The target is a MarR family transcriptional regulator from Alphaproteobacteria.

Target sequence: MKLDVWDQITALFYGIENQLTEELRRSSDLGLSEFRTLKHLSEQPDLELRMQELAEFLMLTQSSTTRVVERLEKRGFVFRDSCPSDKRGKYCVLNEHGKKYIEEAAPVFQDCLERVLKKTFEQKEAREAARALCVLTEA

Starting binder sequence: MSRRQAEFLIDLANVFVKTSDSDDPDVQELAQLLAMLQEYRARGDPEKARRALRLVARKFGRLLEKVDRALQ

Modelled complex:
């Protein structure tokens, strides 16, 4: 397993994300990006972020981030707001319904993540990819 | 370079510790290194955080090799 270390790490990453997405959709009907958005907003002092900051956190394009936020708005978890004193952008704001939702959903997601990763570490190919990531990080 | 790669490694290592034998001294050491890394990141000390991350990577990699040997 030495031809394409990037392919090994990428396969590990997307394999885990696919399993998490399926588990999360079954338990909460949310995509992974929607969940990460709600969780991250709930950790902010004012329960809000600029759309640009959210895109940076999610590591998505502005347009992809907007689609995530639109889905969350449709579910009644967030809204977008423009601050009169900040003319450069819109904010994504977690409302009370969204805050209550993520507080209840976060432990379920954590259990899901642990199950997926435990099963992942039983696979030799996954351990090899994780080790490759360790080597790259160590350098 | 890749902040996503660092976060991915940290997530993997944390779950590995949580799902491993807590009496294993090597697992305990990895847990301590992860705690140090979290503290340095929270304090905004990027030089110490980078060093702690490399130590996490080294220890985690060795633990993954240990698992492979045990399963052969």
């Amino acid at each position: 397993m030495k031809l394409d270390v990037w392919d090994q790490i990428t396969a590990l990453f997307y394999g885990i994300e696919n399993q998490l997405t399926e588990e999360l959709r079954r338990s909460s009907d949310l995509g992974l990006s929607e969940f990460r958005t709600l969780k991250h907003l709930s950790e902010q002092p004012d329960l809000e972020l600029r759309m640009q900051e959210l895109a940076e956190f999610l590591m998505l394009t502005q347009s992809s981030t907007t689609r995530v936020v639109e889905r969350l708005e449709k579910r009644g978890f967030v809204f977008r707001d423009s601050c009169p004193s900040d003319k450069r952008g819109k904010y994504c704001v977690l409302n009370e319904h969204g805050k209550k939702y993520i507080e209840e959903a976060a432990p379920v997601f954590q259990d899901c993540l642990e199950r997926v990763l435990k099963k992942t570490f039983e696979q030799k190919e996954a351990r090899e990819a994780a080790r490759a990531l360790c080597v790259l990080t160590e350098a | 370079m890749s902040r996503r790669q660092a976060e991915f490694l940290i997530d993997l290592a944390n779950v590995f510790v949580k799902t491993s034998d807590s009496d294993d001294p090597d697992v305990q050491e990895l847990a301590q290194l992860l705690a140090m890394l979290q503290e340095y990141r929270a304090r905004g000390d990027p030089e110490k955080a980078r060093r702690a991350l490399r130590l996490v990577a080294r220890k985690f990699g060795r633990l993954l090799e240990k698992v492979d040997r045990a399963l052969q």

Every structure and outcome described here is computed, and none rests on a binding measurement.

## Trial 1: Ala57Arg

Ala57, in the binder's third helix, rests against target Cys134, Thr137 and Glu138. With Ala57Arg, the design is far less likely to bind, by the model, and the starting sequence remains the baseline.

The arginine forms hydrogen bonds to Thr137 and the Cys134 backbone, but binder Leu9 and Leu53 lose Thr137, and Arg58 stops packing against Glu138. A long side chain probably crowds a spot where alanine lets the helices approach closely.

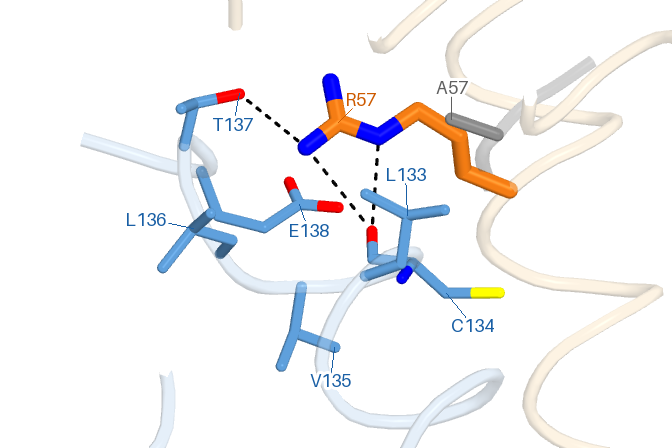
Ala57Arg beside target Cys134, Thr137 and Glu138, with the old side chain gray, the new one orange and target residues blue. These views use one predicted model apiece and draw its polar contacts as dashes; some don't hold up in repeat predictions, and the text doesn't count them.

## Trial 2: Val15Tyr/Lys18His

In the binder's first helix, Val15 touches target Glu114 and Leu117, while Lys18 forms a salt bridge with Glu114. Computed binding is essentially unchanged by Val15Tyr/Lys18His, and the pair is not kept.

Tyr15 lies against target Leu113 and Leu117, and His18 makes no lasting contact. Either the salt bridge contributes little or the aromatic ring compensates for its loss.

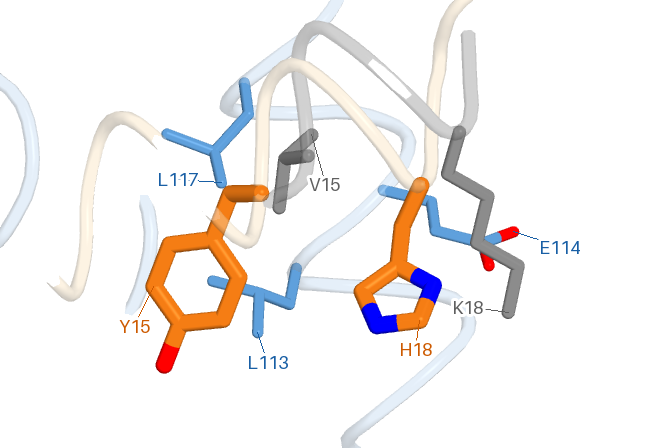
Val15Tyr/Lys18His near target Leu113, Glu114 and Leu117.

## Trial 3: Phe8Leu

Phe8 of the first helix meets a hydrophobic patch formed by target Leu12, Phe13, Ile16 and Leu133. Phe8Leu is predicted to be advantageous and enters the baseline.

Leucine keeps this patch except for Ile16. Binder Met1, Leu9 and Val15 gain contacts with target Leu133, Cys134 and Lys118, respectively, while Leu64 and Val67 stop packing against target Arg127. The smaller hydrophobic side chain may let the first helix settle more closely along the target.

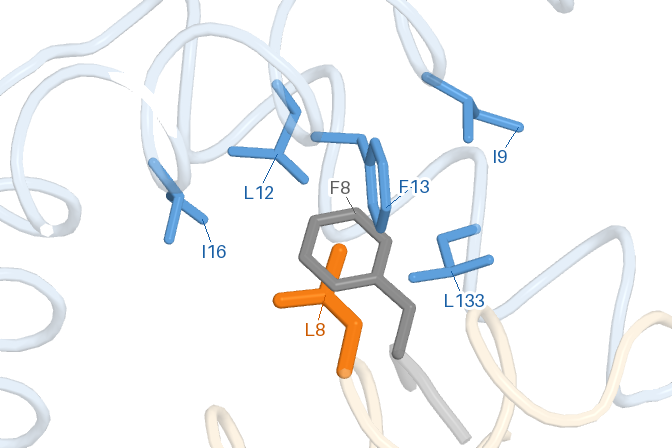
Phe8Leu among target Ile9, Leu12, Phe13, Ile16 and Leu133.

## Trial 4: Arg3Val/Leu53Ile/Leu64Met/Asp68Ile

Binder Arg3 donates a hydrogen bond to the backbone of target Phe57. In the third helix, Leu53 touches target Thr137, Leu64 lies against Phe121, Ala130 and Arg131, and Asp68 pairs with Arg127. The four substitutions together are predicted to be severely damaging and are discarded.

The model cannot place this variant reliably, so its contacts are unknown. Valine and isoleucine cannot supply the former hydrogen bond and salt bridge, a plausible cost, although no single substitution can be blamed.

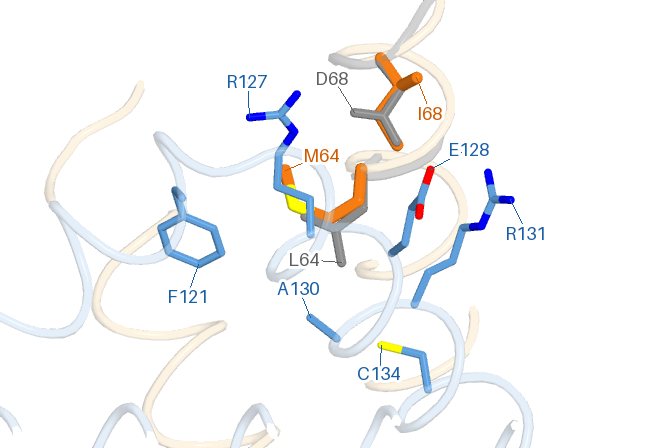
Leu64Met and Asp68Ile, superimposed on the baseline pose, near target Phe121, Arg127, Ala130 and Arg131.

## Trial 5: Arg4Leu/Arg54His/Ala57Gln/Phe60Met

Arg4, early in the first helix, touches target Phe13 and Met59 and forms a salt bridge with Glu17, though it also sits near the like-charged Arg36. Binder Arg54 contacts target Glu138, Ala57 contacts Cys134 and Thr137, and Phe60 contacts Phe121 and Cys134. Computed binding goes down sharply when all four are replaced, and the baseline stands.

No dependable binding arrangement emerges. Crowding at position 57 would agree with trial 1, but losing either arginine or the aromatic ring could also contribute.

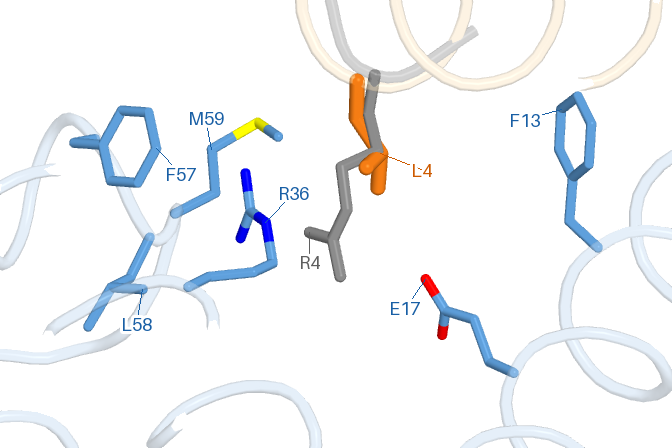
Arg4Leu with target Phe13, Glu17, Arg36 and Met59.

## Trial 6: Arg4Tyr/Asp11Lys/Leu53Phe/Phe60Leu

Binder Arg4 reaches target Phe13, Glu17 and Met59, and Asp11 grazes Leu113 and Leu117. Across the third helix, Leu53 meets target Thr137, and Phe60 spans Phe121 and Cys134. By the model, this variant is much less likely to bind, so it is dropped.

Tyr4 retains Phe13 and Met59 but has no salt bridge, and Leu60 no longer reaches Phe121. Lys11 and Phe53 keep their predecessors' partners. The lost charge pair and aromatic packing are possible causes, neither tested alone.

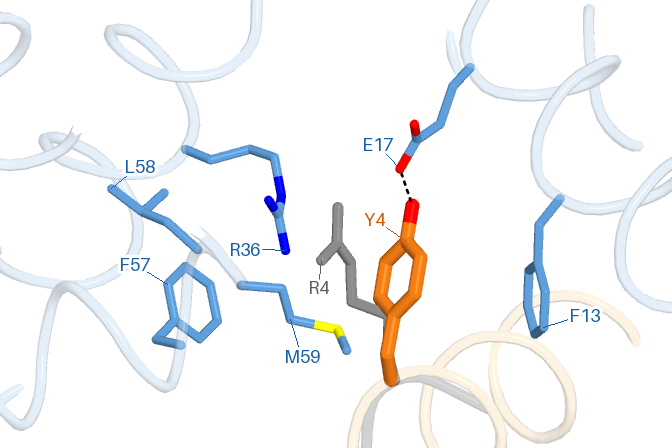
Arg4Tyr with target Phe13, Glu17, Arg36 and Met59.

## Trial 7: Asp11Glu/Val15Ala

Binder Asp11 lies at the edge of target Leu113 and Leu117, while Val15, one turn along, contacts Glu114, Leu117, Lys118 and Phe121. The pair is predicted to be damaging and is not adopted.

Glu11 has no persistent partner, and Ala15 reaches only Leu117. Since tyrosine was accommodated in trial 2, position 15 may need more bulk than alanine offers, although Glu11 could share the cost.

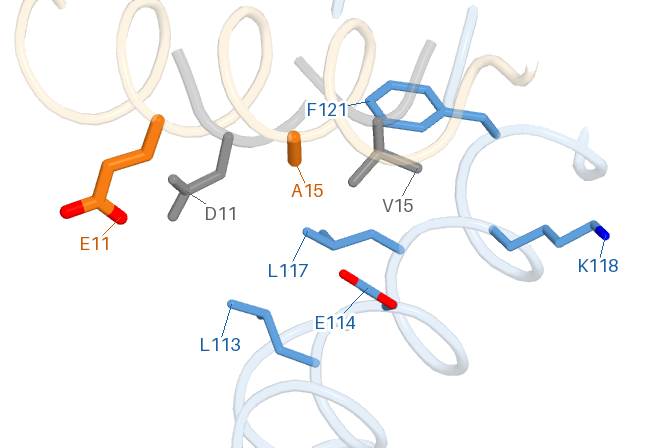
Asp11Glu/Val15Ala facing target Leu113, Glu114, Leu117, Lys118 and Phe121.

## Trial 8: Arg58Tyr/Glu65Gln

On the binder's third helix, Arg58 forms a salt bridge with target Glu138, and Glu65 rests against Arg131. Arg58Tyr/Glu65Gln is predicted to be tolerated, with no clear gain, and the baseline is retained.

Both new side chains pack against the same partners as before. Removing the charges has little net effect, which suggests that neither is essential.

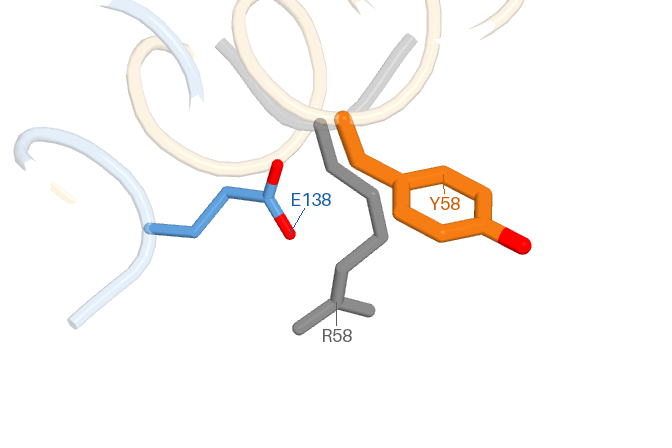
Arg58Tyr next to target Glu138.

## Trial 9: Met1Lys/Asp11Ser

Met1, at the binder's N-terminus, lies on target Leu133 and Thr137, and Asp11 brushes Leu113 and Leu117. Computed binding goes down with Met1Lys/Asp11Ser, and neither substitution is carried forward.

Lys1 makes no stable contact, while Ser11 only skims Leu117. A charged side chain is probably a poor replacement for methionine on this largely nonpolar surface, though the serine's effect cannot be separated.

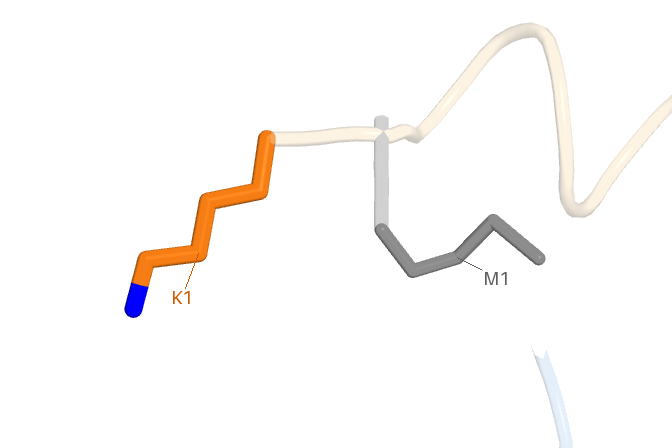
Met1Lys, with the old binder superimposed on the new pose and no target residue near enough to draw.

## Trial 10: Met1Leu/Arg4Gln/Ala57Val/Arg58Trp

Binder Met1 contacts target Leu133 and Thr137, and Arg4 contacts Phe13, Glu17 and Met59. Ala57 sits against target Cys134 and Thr137, with Arg58 paired to Glu138. The model makes this combination far less likely to bind, and it is set aside.

Leu1 keeps only Thr137 and Gln4 only Met59. Val57 and Trp58 still pack against the same residues, but the salt bridges at positions 4 and 58 are gone, and binder Leu8, Lys18 and Leu53 also lose packing. Enlarging residue 57 and removing Arg4 are again the likely liabilities.

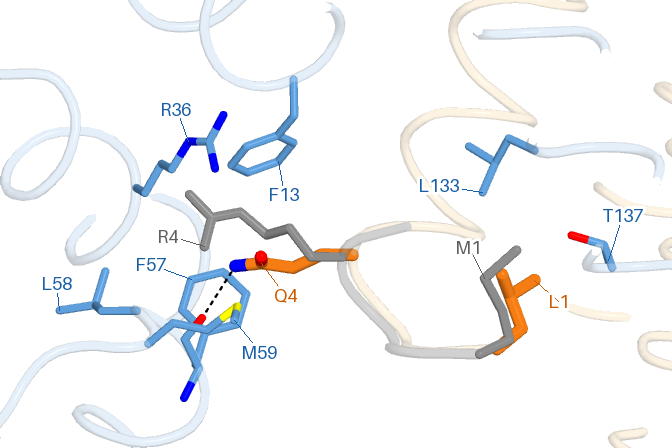
Met1Leu and Arg4Gln near target Phe13, Met59, Leu133 and Thr137.

## Trial 11: Met1Leu/Leu12Met/Val15Ala/Ala57Leu

Binder Met1 and Ala57 share target Thr137 and also touch Leu133 and Cys134, respectively. Binder Leu12 and Val15 both meet target Leu117 and Phe121, with Val15 extending to Glu114 and Lys118. A large fall in computed binding follows these substitutions, leaving the baseline as it was.

Met12 and Leu57 preserve the earlier contacts, but Leu1 loses Leu133 and Ala15 retains only Leu117. Binder Arg4 and Leu8 also lose hydrophobic contacts. Too little bulk at position 15 and too much at 57 would fit the earlier trials.

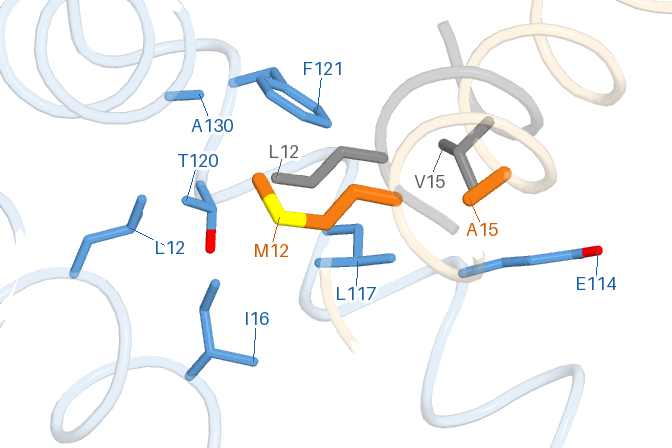
Leu12Met and Val15Ala near target Glu114, Leu117, Phe121 and Ala130.

## Trial 12: Ser20Thr/Lys59Ile

Neither Ser20, in the loop after the binder's first helix, nor Lys59, in the third helix, touches the target consistently. Ser20Thr/Lys59Ile leaves computed binding about level and is not retained.

The replacements also stay clear of the target, which probably explains their small effect.

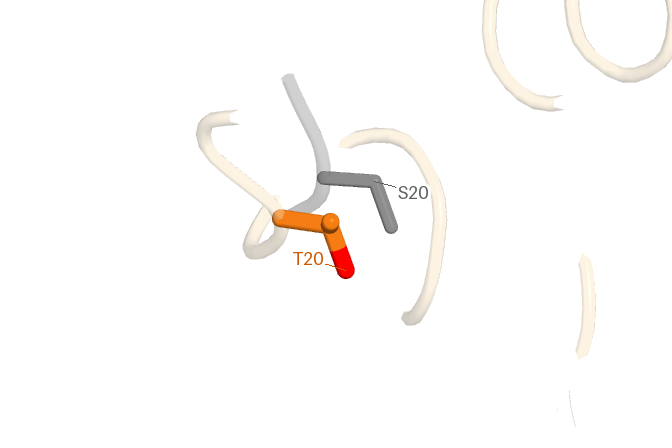
Ser20Thr, with no target residue close enough to be shown.

## Trial 13: Leu8Phe/Thr19Ile/Gln28Arg/Leu37Val

Binder Leu8 contacts target Leu12, Phe13 and Leu133, and Thr19 contacts Lys118. Gln28 and Leu37, in the binder's second helix, lie outside the interface. The set is predicted to be tolerated but no better, so the baseline keeps Leu8.

Phe8 regains target Ile16, while the contacts that Met1, Leu9 and Val15 gained in trial 3 disappear. Ile19 stays on Lys118, and Arg28 and Val37 find no partner. The contacts do not explain why the reversal costs nothing here; the accompanying substitutions may offset it.

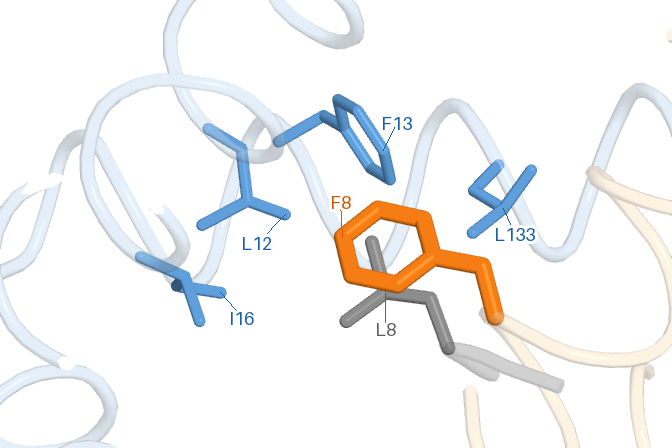
Leu8Phe among target Leu12, Phe13, Ile16 and Leu133.

## Trial 14: Gln5His/Leu12Met

In the binder's first helix, Gln5 only lightly touches target Trp6, Ile9 and Leu133, while Leu12 lies against Leu117 and Phe121. With Gln5His/Leu12Met, the design is more likely to bind, by the model, and becomes the baseline.

His5 packs against target Trp6 and Leu133. Met12 keeps the old partners and adds target Leu12 and Ala130, although binder Leu8 gives up target Leu12 and Leu133. A ring at position 5 and a flexible chain at 12 may fill this hydrophobic surface better. Neither can take sole credit, and Met12 was also present in the poorly predicted variant of trial 11.

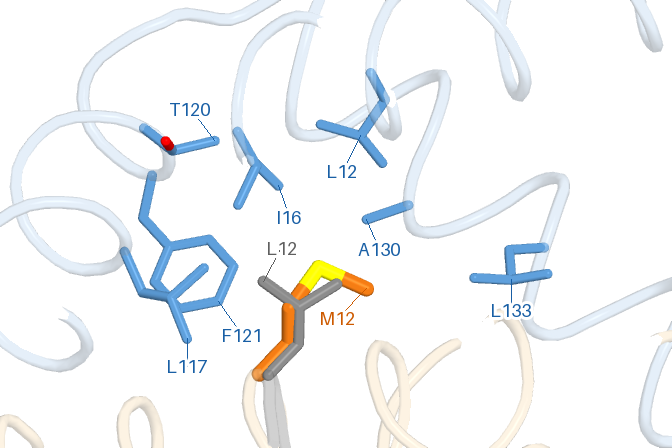
Binder Leu12Met among target Leu12, Leu117, Phe121 and Ala130.

## Trial 15: Met1Leu/Ser2Asn/Leu9Val/Thr19Glu

Binder Met1 touches target Leu133 and Thr137, and Ser2 has no regular partner. In the first helix, Leu9 contacts target Leu133, Cys134 and Thr137, while Thr19 rests against Lys118. Computed binding goes up, and all four substitutions join the baseline.

Leu1 now meets target Trp6, Leu136 and Thr137, and Asn2 reaches Met59. Val9 relinquishes Cys134, binder Leu8 recovers Leu133, and Glu19 forms a salt bridge with Lys118. The new charge pair and rearranged N-terminal packing may both help. Leu1 also appeared in trials 10 and 11, so any benefit from it seems to depend on context.

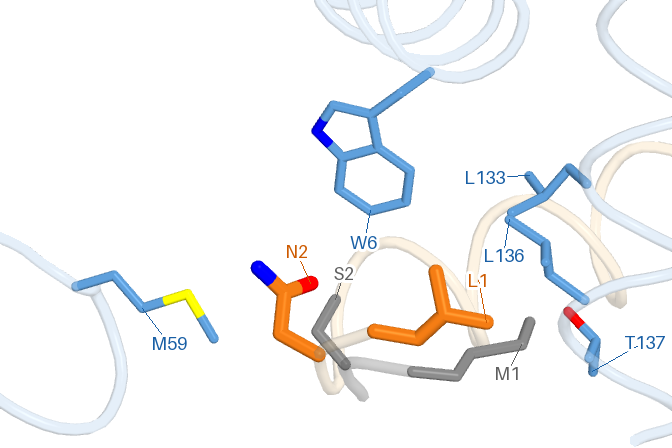
Met1Leu and Ser2Asn near target Trp6, Met59, Leu136 and Thr137.

## Trial 16: Phe60Lys/Glu65Tyr

Phe60, in the binder's third helix, lies between target Phe121 and Cys134, and Glu65 touches Arg131. Phe60Lys/Glu65Tyr is predicted to be damaging and is rejected.

Tyr65 stays against Arg131, but Lys60 retains only Cys134. Binder Met12, Val15 and Asp68 lose their contacts with target Leu117, Phe121 and Arg131, respectively. Exchanging an aromatic ring for a charge beside Phe121 is the more likely cause, since position 65 accepted glutamine in trial 8.

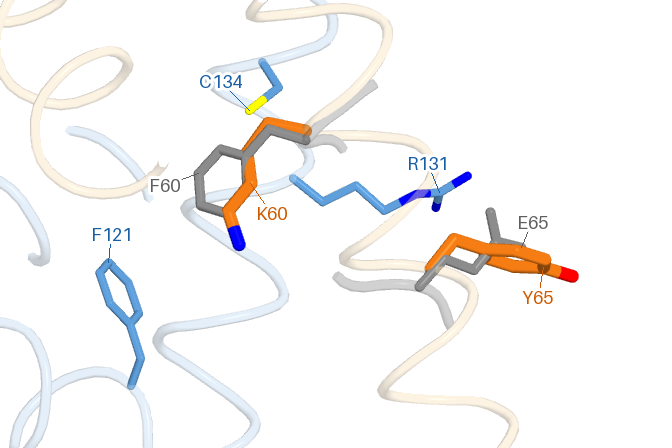
Phe60Lys/Glu65Tyr near target Phe121, Arg131 and Cys134.

## Final design and target preferences

The best design comes from trial 15 and carries Met1Leu/Ser2Asn/Gln5His/Phe8Leu/Leu9Val/Leu12Met/Thr19Glu. By the model, it is far more likely to bind than the starting design, and its interface is predicted with confidence.

Final binder sequence: LNRRHAELVIDMANVFVKESDSDDPDVQELAQLLAMLQEYRARGDPEKARRALRLVARKFGRLLEKVDRALQ

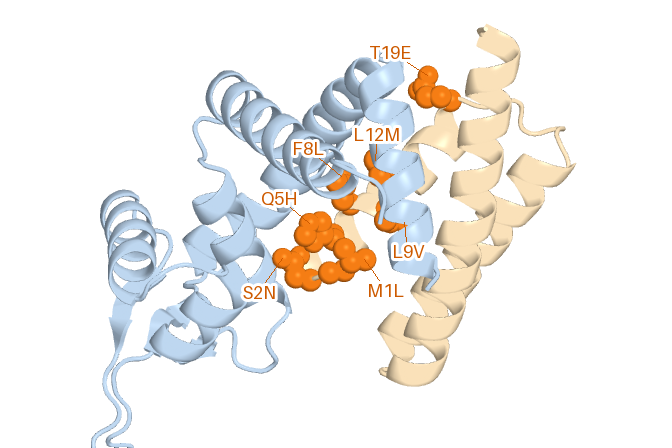
The final complex, with the target pale blue, the binder pale orange and side chains that differ from the start as orange spheres.

The predictions favor a mostly hydrophobic face built from the binder's N-terminus and its first and third helices. Leu1, His5, Leu8 and Val9 cover the target around Phe13, Leu133 and Thr137, while Met12, Val15 and Phe60 surround target Phe121, with Leu64 nearby on Ala130 and Arg131. Only Leu8 shows a predicted benefit in isolation. Position 15 appears to need at least valine's bulk, position 60 an aromatic ring, and position 57 a very small side chain against target Cys134 and Thr137.

Around this face, the predictions favor keeping binder Arg3 and Arg4, which hydrogen-bond to the backbone of target Phe57 and Leu58. They also favor acidic residues at binder position 19, opposite target Lys118, and at 68, opposite Arg127 and Arg131, although these preferences all come from combined substitutions. The charges at binder positions 18, 58 and 65 appear more dispensable.

The clearest change to avoid is enlarging Ala57, even when it adds hydrogen bonds. Replacing Arg4, Asp11 or Phe60, shrinking Val15, and placing lysine at position 1 also occur only in variants with lower predicted binding.